# A helical minibinder against MsrB, mutation by mutation

The surface covered by this binder was made mostly of loops, with a few side chains reaching in from neighbouring strands. It offered a mixture of aromatic rings, prolines, and polar and charged groups. It belonged to the peptide methionine sulfoxide reductase MsrB of Mycoplasma pneumoniae, an enzyme that repairs oxidized methionine.

Target sequence: MSKYQKKSDGELKRTLTKLQYDVTQNAHTEPPYTNEYNRHYEKGIYVDITSGEPLFISTDKFKSGCGWPAFTKPISQDLIANYRDESHGMIRTEVRAKNSNSHLGHVFRDGPEEHGGLRYCINSAALKFIPFAEMESAGYGEYLKLFKESN

Starting minibinder, 85 residues: SEQARRDKREIIRLLRRLYRSRDREEKIRITEELIRFVRRIIRRLGKNTAGYNGLLEEAHNIYDQLKAGEDPNVWIKAILEEWEQ

In silico complex, binder last:
Amino acid sequence: MSKYQKKSDGELKRTLTKLQYDVTQNAHTEPPYTNEYNRHYEKGIYVDITSGEPLFISTDKFKSGCGWPAFTKPISQDLIANYRDESHGMIRTEVRAKNSNSHLGHVFRDGPEEHGGLRYCINSAALKFIPFAEMESAGYGEYLKLFKESN
Amino acid sequence: SEQARRDKREIIRLLRRLYRSRDREEKIRITEELIRFVRRIIRRLGKNTAGYNGLLEEAHNIYDQLKAGEDPNVWIKAILEEWEQ
Repeated sequence: MSKYQKKSDGELKRTLTKLQYDVTQNAHTEPPYTNEYNRHYEKGIYVDITSGEPLFISTDKFKSGCGWPAFTKPISQDLIANYRDESHGMIRTEVRAKNSNSHLGHVFRDGPEEHGGLRYCINSAALKFIPFAEMESAGYGEYLKLFKESN
Repeated sequence: SEQARRDKREIIRLLRRLYRSRDREEKIRITEELIRFVRRIIRRLGKNTAGYNGLLEEAHNIYDQLKAGEDPNVWIKAILEEWEQ
């Protein structure tokens, strides 16, 4: 069982905004460009807002121009579950947090080739940002090592 | 390029019509037109189309909101303002 557990539905409804709940639990997509992390590039980690599990790191975030936060990869592939999504007259690959089963967004193959060619297009409403300087006090000290090699 | 400027002007024109329309069925038709136009751009370019791929995704979400009986104008305005820069 993961160290990080999804909050109960009652707790999610009490603590999440309607948008955060709808995105993570009902697979809605938030509006583009104006969402919280679209233009956010501060050093730190992005955790699953429903469980606290770290999913993405700031050094993997890139400017894609598509209106939502974009990452080249998750912290680890085993954090993400992929599903075929045929909704909206398109075939896309939905990505969810594997442990919480919360909806995150979609992954596309039009990302930077030098970093693997993938674009994880993630709703800001599914994430909570933890600044690098606050990671230890917030209980994420074991993840500080991910930044040592990037300088 | 001259073609990129023409494409941008047409996208802005479509987004403005879409934003100003007060008829849901008309909005659906304009959204379908935008989707077709952006797909043609993506096919023509072949590579480095992430910005147009993003617009295509945005347009599909607008379409879904319209089909669900929702009002997509918050999305349309955000997209239009970005493209008008």

Every complex here was modelled, and every binding outcome was a prediction from those models, not a measurement. Each trial put one or more mutations into the best design so far, which I'll call the parent, and was judged against it.

## Binder helices 3 and 4

Trial 1 changed Glu57 to Phe in helix 3, and the predicted effect was negative. The mutation traded a charged carboxylate for a bulky aromatic ring. Neither the starting design nor the variant could be placed reliably on the target, so there were no contacts to explain the result.

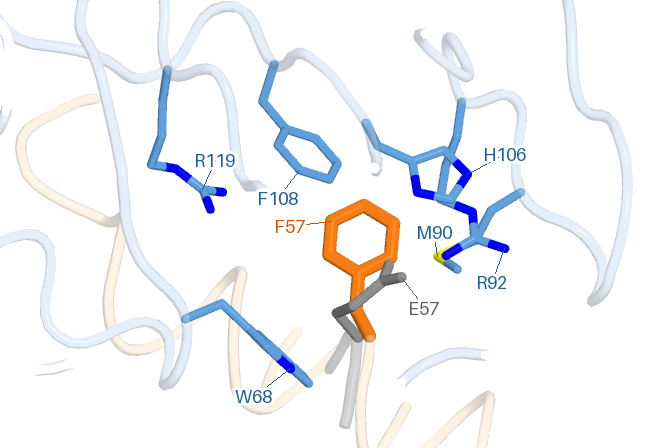
Binder Glu57 to Phe, with the old side chain in gray, the new one in orange, and target residues including Trp68, Arg92 and Phe108 in blue. These views use one predicted model apiece and draw its polar contacts as dashes; the text counts only contacts that most of the models share.

In trial 2, Trp75 to Tyr in helix 4 had a negative predicted effect. Tyrosine kept the position aromatic, with a smaller ring and a hydroxyl group. The binder's placement remained uncertain, and so did the reason for the decline.

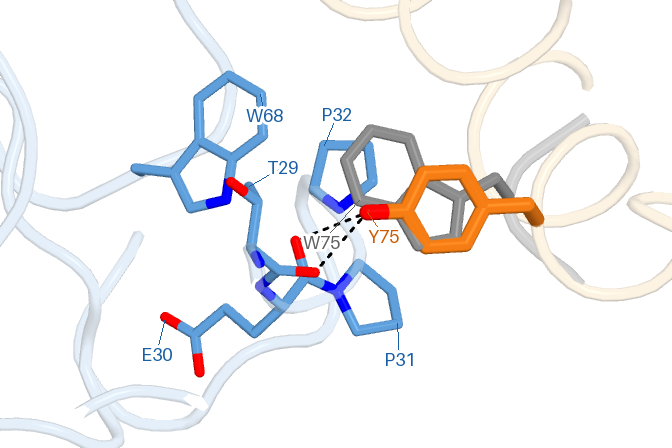
Binder Trp75 to Tyr, shown with target Thr29 through Pro32 and Trp68.

Trial 3 paired Ala50 to Ser, in helix 3, with Trp75 to Tyr. The predicted effect was again negative. Adding a small polar side chain did not rescue the tyrosine variant, and the model still offered no dependable interface to interpret.

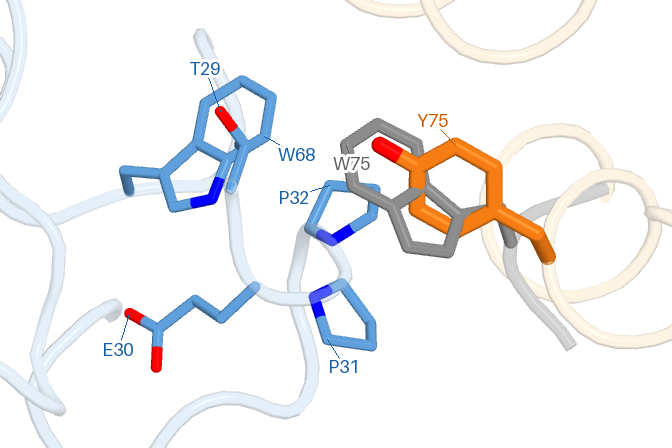
The Trp75 to Tyr mutation of trial 3, beside target Pro31, Pro32 and Trp68.

For trial 4, Glu82 to Ile in helix 4, the predicted effect came out negative. A branched hydrocarbon replaced an acid, but no clear binding arrangement emerged to show why that mattered. The starting design remained the parent.

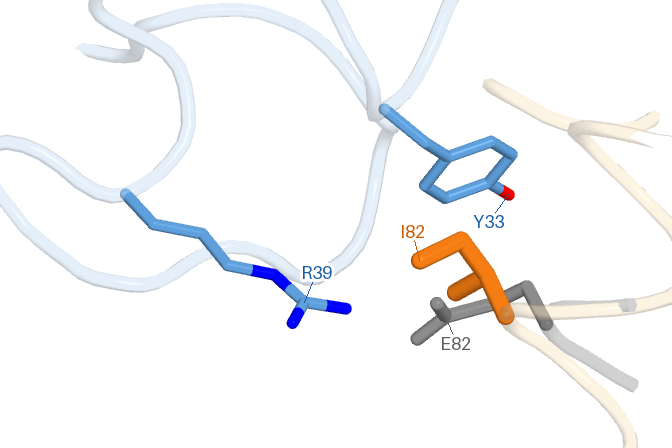
Binder Glu82 to Ile, with the target's Tyr33 and Arg39.

## The patch around target Phe62

Trial 5 combined Arg39 to Lys in binder helix 2 with Ala50 to Met in helix 3, and the predicted effect was strongly positive. The binder now took up a well-defined position, with its Met50 resting against target Phe62, Ser64, Asp110 and Arg119. Its Lys39 made no persistent contact with the target.

Methionine is long and flexible, able to fit against an aromatic ring or along the hydrocarbon stem of an arginine. My inference is that it filled space that alanine could not reach, although the mutations were never tested separately. Both were carried forward.

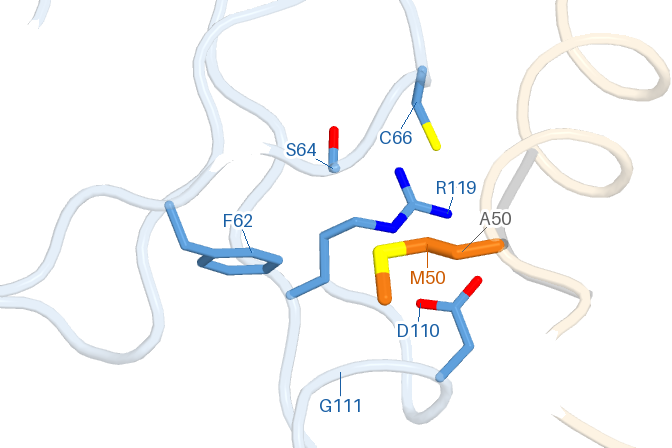
Binder Ala50 to Met, among target Phe62, Ser64, Asp110 and Arg119.

## The target's proline loop and the surface from Trp68 to Met90

Trial 6 made two mutations, Asn61 to Ile in helix 3 and Trp75 to Met in helix 4. Their predicted effect was negative. The binder's Asn61 had only grazed target Thr29 and His88, and isoleucine settled more firmly against that histidine. But Trp75 had covered target Thr29 through Pro32 as well as Trp68, whereas methionine reached only Pro32.

Elsewhere, binder Glu57 left target Phe108, binder Val74 left target Pro31, and binder Glu58 lost its hydrogen bond to target Tyr33. Prolines stack well against broad aromatic faces, so losing the tryptophan was a plausible cause, though the isoleucine may have shared the blame.

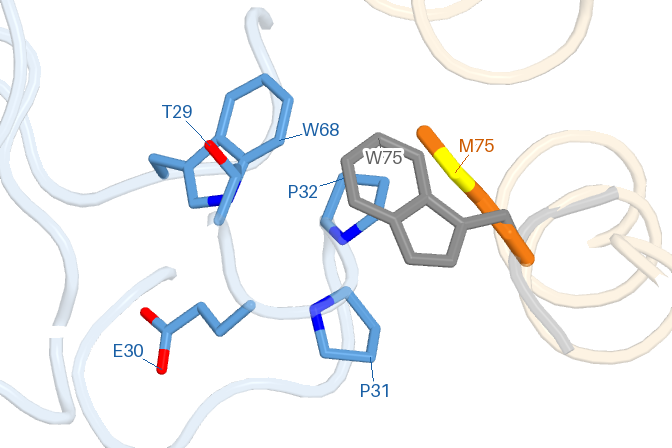
Binder Trp75 to Met, with target Thr29 through Pro32 and Trp68.

A strongly negative predicted effect followed Val74 to Tyr and Ile79 to Phe, the helix 4 mutations of trial 7. In the parent, Val74 had leaned on target Pro31, and Ile79 on target Pro32 and Tyr33. With both enlarged, the binder no longer had a reliable placement. The rings may have crowded a loop that compact side chains already reached, but I couldn't assign that to either one.

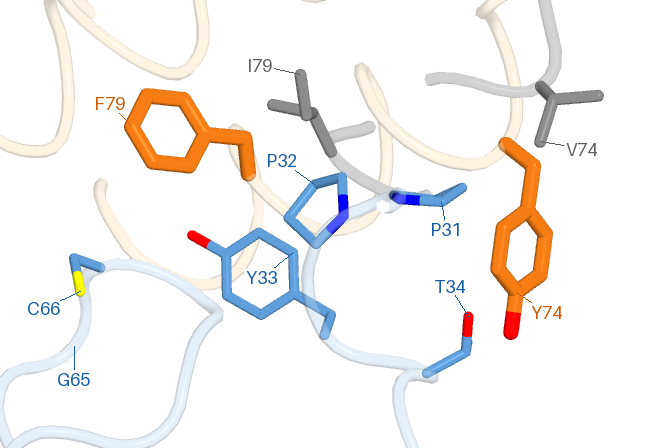
Binder Val74 to Tyr and Ile79 to Phe, near target Pro31, Pro32 and Tyr33.

Trial 8 changed Glu57 to Met and His60 to Arg, both in helix 3, and the predicted effect was strongly negative. The binder's Glu57 had lain against target Met90 and Phe108. Its His60 had contacted target His88 and Met90 and formed a hydrogen bond to the His88 backbone. The variant gave no trustworthy complex. Removing an acid while adding a base made this face more positively charged, perhaps a poor match for a site containing the target's Arg92 and Arg119.

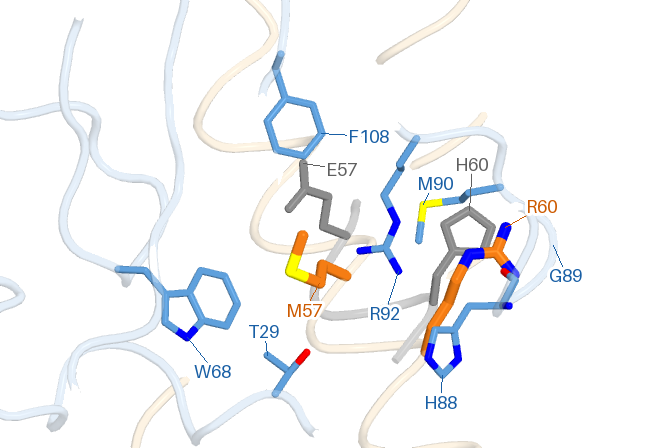
Binder Glu57 to Met and His60 to Arg, with target His88, Met90, Arg92 and Phe108.

In trial 9, Glu58 to Met in helix 3 came with Ile79 to Tyr in helix 4, for a negative predicted effect. Binder Glu58 had fitted against target Pro32, Tyr33 and Trp68, with a hydrogen bond to Tyr33. Methionine merely brushed Trp68. Binder Tyr79, meanwhile, kept the isoleucine's partners, target Pro32 and Tyr33.

The surrounding interface shifted too. Among other changes, binder Asn61 gained a hydrogen bond to target Thr29, while binder Asp64 lost one to the backbone of target His88. The contacts pointed toward the missing glutamate as the main cost, without isolating it.

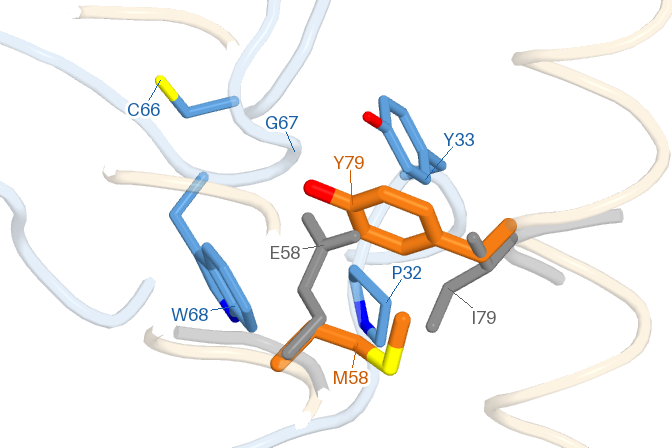
Binder Glu58 to Met and Ile79 to Tyr, beside target Pro32, Tyr33 and Trp68.

Trial 10 changed Glu57 to Pro alone. The predicted effect was large and negative. Where the glutamate had met target Met90 and Phe108, the model could no longer settle on an interface. Proline lacks the backbone amide hydrogen that a helix relies on, so it probably distorted helix 3 as well as removing those contacts. The trial 5 design stayed as the parent.

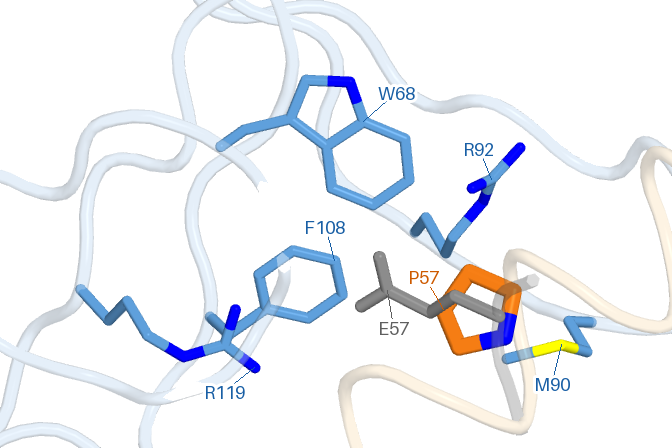
Binder Glu57 to Pro, with target Trp68, Met90, Arg92 and Phe108.

Trial 11 brought Asn53 to Ser and Asn61 to Trp into helix 3, with a strongly positive predicted effect. Binder Asn53 had hydrogen-bonded to target Asp110, and the shorter serine bonded to both Asp110 and Arg119. At binder position 61, a glancing contact became an extensive one. Tryptophan spread across target Thr29, Glu30, Pro31, Pro32 and Trp68, and hydrogen-bonded to the backbone of Thr29 and Glu30.

Nearby, binder Leu56 picked up target Met90, binder Glu57 exchanged that methionine for target Trp68, and binder Glu58 bonded to the backbone of target Gly67. Binder Val74 lost target Pro31, and binder Asp64 lost its bond to the target's His88 backbone.

An indole ring offers a flat face and a hydrogen-bond donor, which seemed well suited to a loop of prolines and accessible backbone. The serine may also have contributed, and both mutations entered the new parent.

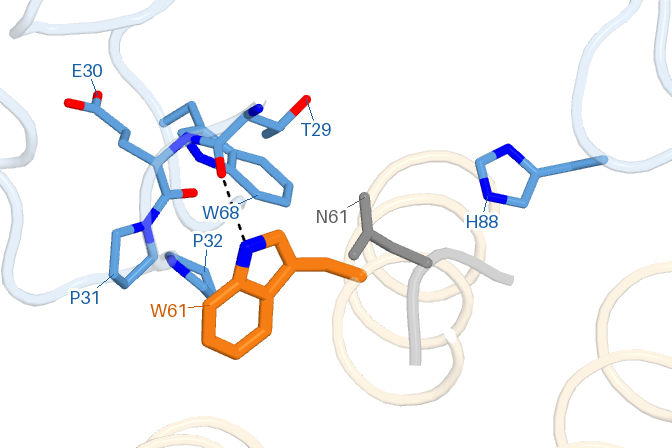
Binder Asn61 to Trp, with target Thr29 through Pro32, Trp68 and His88.

## The flanks: target His88, Thr34 and Asp110

The predicted effect of His60 to Leu, in trial 12, was slightly positive. In this parent, the histidine on helix 3 sat against target His88 and Met90 without its earlier hydrogen bond, and leucine kept the same neighbours. A nonpolar side chain may have been a better fit for what had become a packing role. Binder Ala78 lost contact with target Tyr33, and binder Glu82 lost a salt bridge to the target's Arg39, but Leu60 was carried forward.

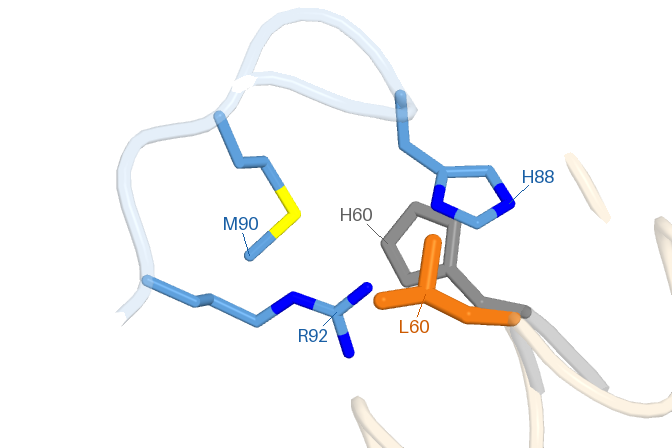
Binder His60 to Leu, beside target His88, Met90 and Arg92.

Trial 13 joined Arg9 to Glu in helix 1 with Trp75 to Tyr in helix 4, and the predicted effect was about neutral. Binder position 9 had no lasting target contact with either charge. Trp75, by now covering less of the loop, lay on target Pro31 and Pro32 and hydrogen-bonded to Thr34. Tyrosine touched Pro31 and Thr34 without that bond, while binder Glu82 regained its salt bridge.

The same tyrosine had been unfavorable in the starting design, so its cost may have depended on the surrounding sequence or been offset by Glu9. Neither mutation was kept.

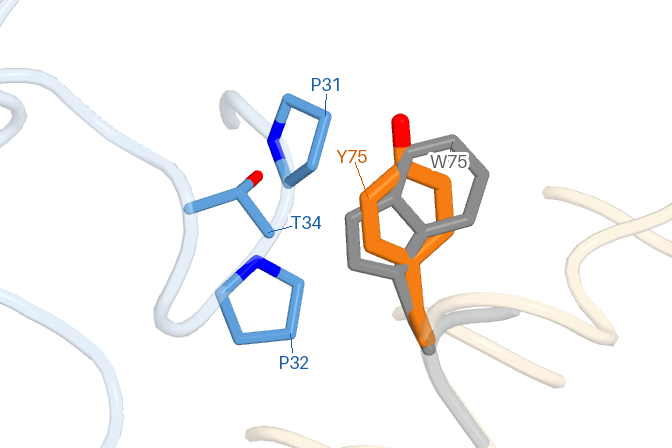
Binder Trp75 to Tyr, with target Pro31, Pro32 and Thr34.

With Met50 to Ile and Leu60 to Asp in helix 3, trial 14 gave a negative predicted effect. Isoleucine retained target Ser64, Asp110 and Arg119 but fell short of Phe62, and aspartate only skimmed target His88 and Met90. Binder Ser53 lost its hydrogen bonds, and binder Lys39 lost a contact it had acquired with target Met90. Some added packing from helix 4 did not compensate. Shorter reach at position 50 and a charge at position 60 could each have hurt, and the parent stood.

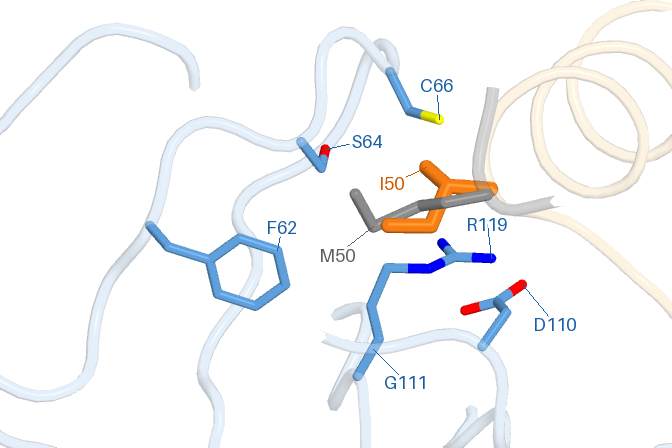
Binder Met50 to Ile, among target Phe62, Ser64, Asp110 and Arg119.

Trial 15 changed Asp64 to Thr in helix 3, with essentially no predicted effect. Aspartate had rested on target His88 and hydrogen-bonded to it, whereas threonine hardly reached it. Binder Ala78 regained target Tyr33, and binder Glu82 its salt bridge to target Arg39, which may have balanced the loss. The parent was retained.

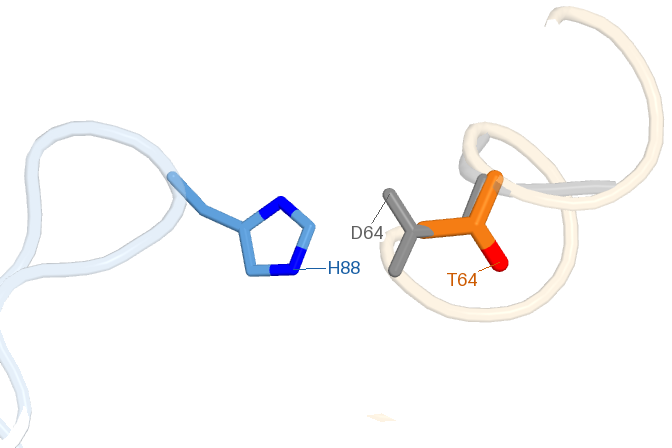
Binder Asp64 to Thr, next to target His88.

## The whole interface

The best design overall came from trial 12 and carried Arg39 to Lys, Ala50 to Met, Asn53 to Ser, His60 to Leu and Asn61 to Trp. Its predicted binding was far better than that of the starting design, and its interface was modelled with confidence.

Final sequence: SEQARRDKREIIRLLRRLYRSRDREEKIRITEELIRFVKRIIRRLGKNTMGYSGLLEEALWIYDQLKAGEDPNVWIKAILEEWEQ

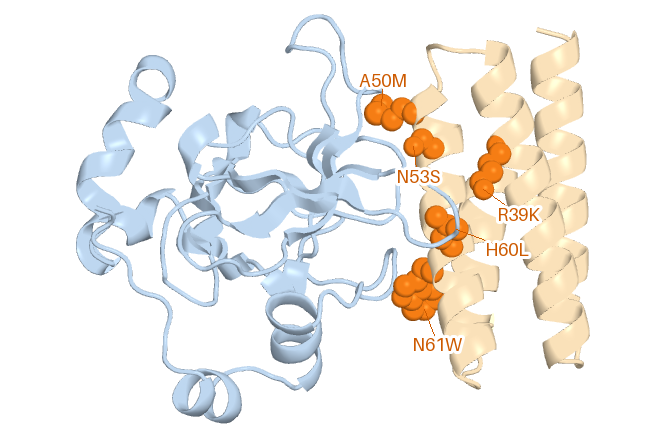
The final complex, with the target in pale blue, the binder in pale orange, and side chains that differ from the start as orange spheres.

So what did this target want? The predictions favored an interface carried by binder helix 3. That meant a long, flexible hydrophobic residue at 50 to reach target Phe62, a small hydrogen-bonding residue at 53 for target Asp110 and Arg119, and tryptophan at 61 across the proline loop. Each arrived in a paired mutation, so their individual roles remained inferences. At 60, leucine was slightly favored over histidine against target His88 and Met90.

They also favored keeping the binder's Glu57, which ended in a salt bridge with target Arg92, and its Glu58, which hydrogen-bonded to target Tyr33 and the Gly67 backbone. Helix 4 gave support through an aromatic residue at 75, with Ile79 and Glu82 against target Tyr33. Binder position 64 tolerated threonine.

The predictions argued against proline in helix 3, against replacing Glu57 or Glu58 with hydrophobic residues, against enlarging 74 and 79 to aromatics together, and against combining a shorter side chain at 50 with an acid at 60.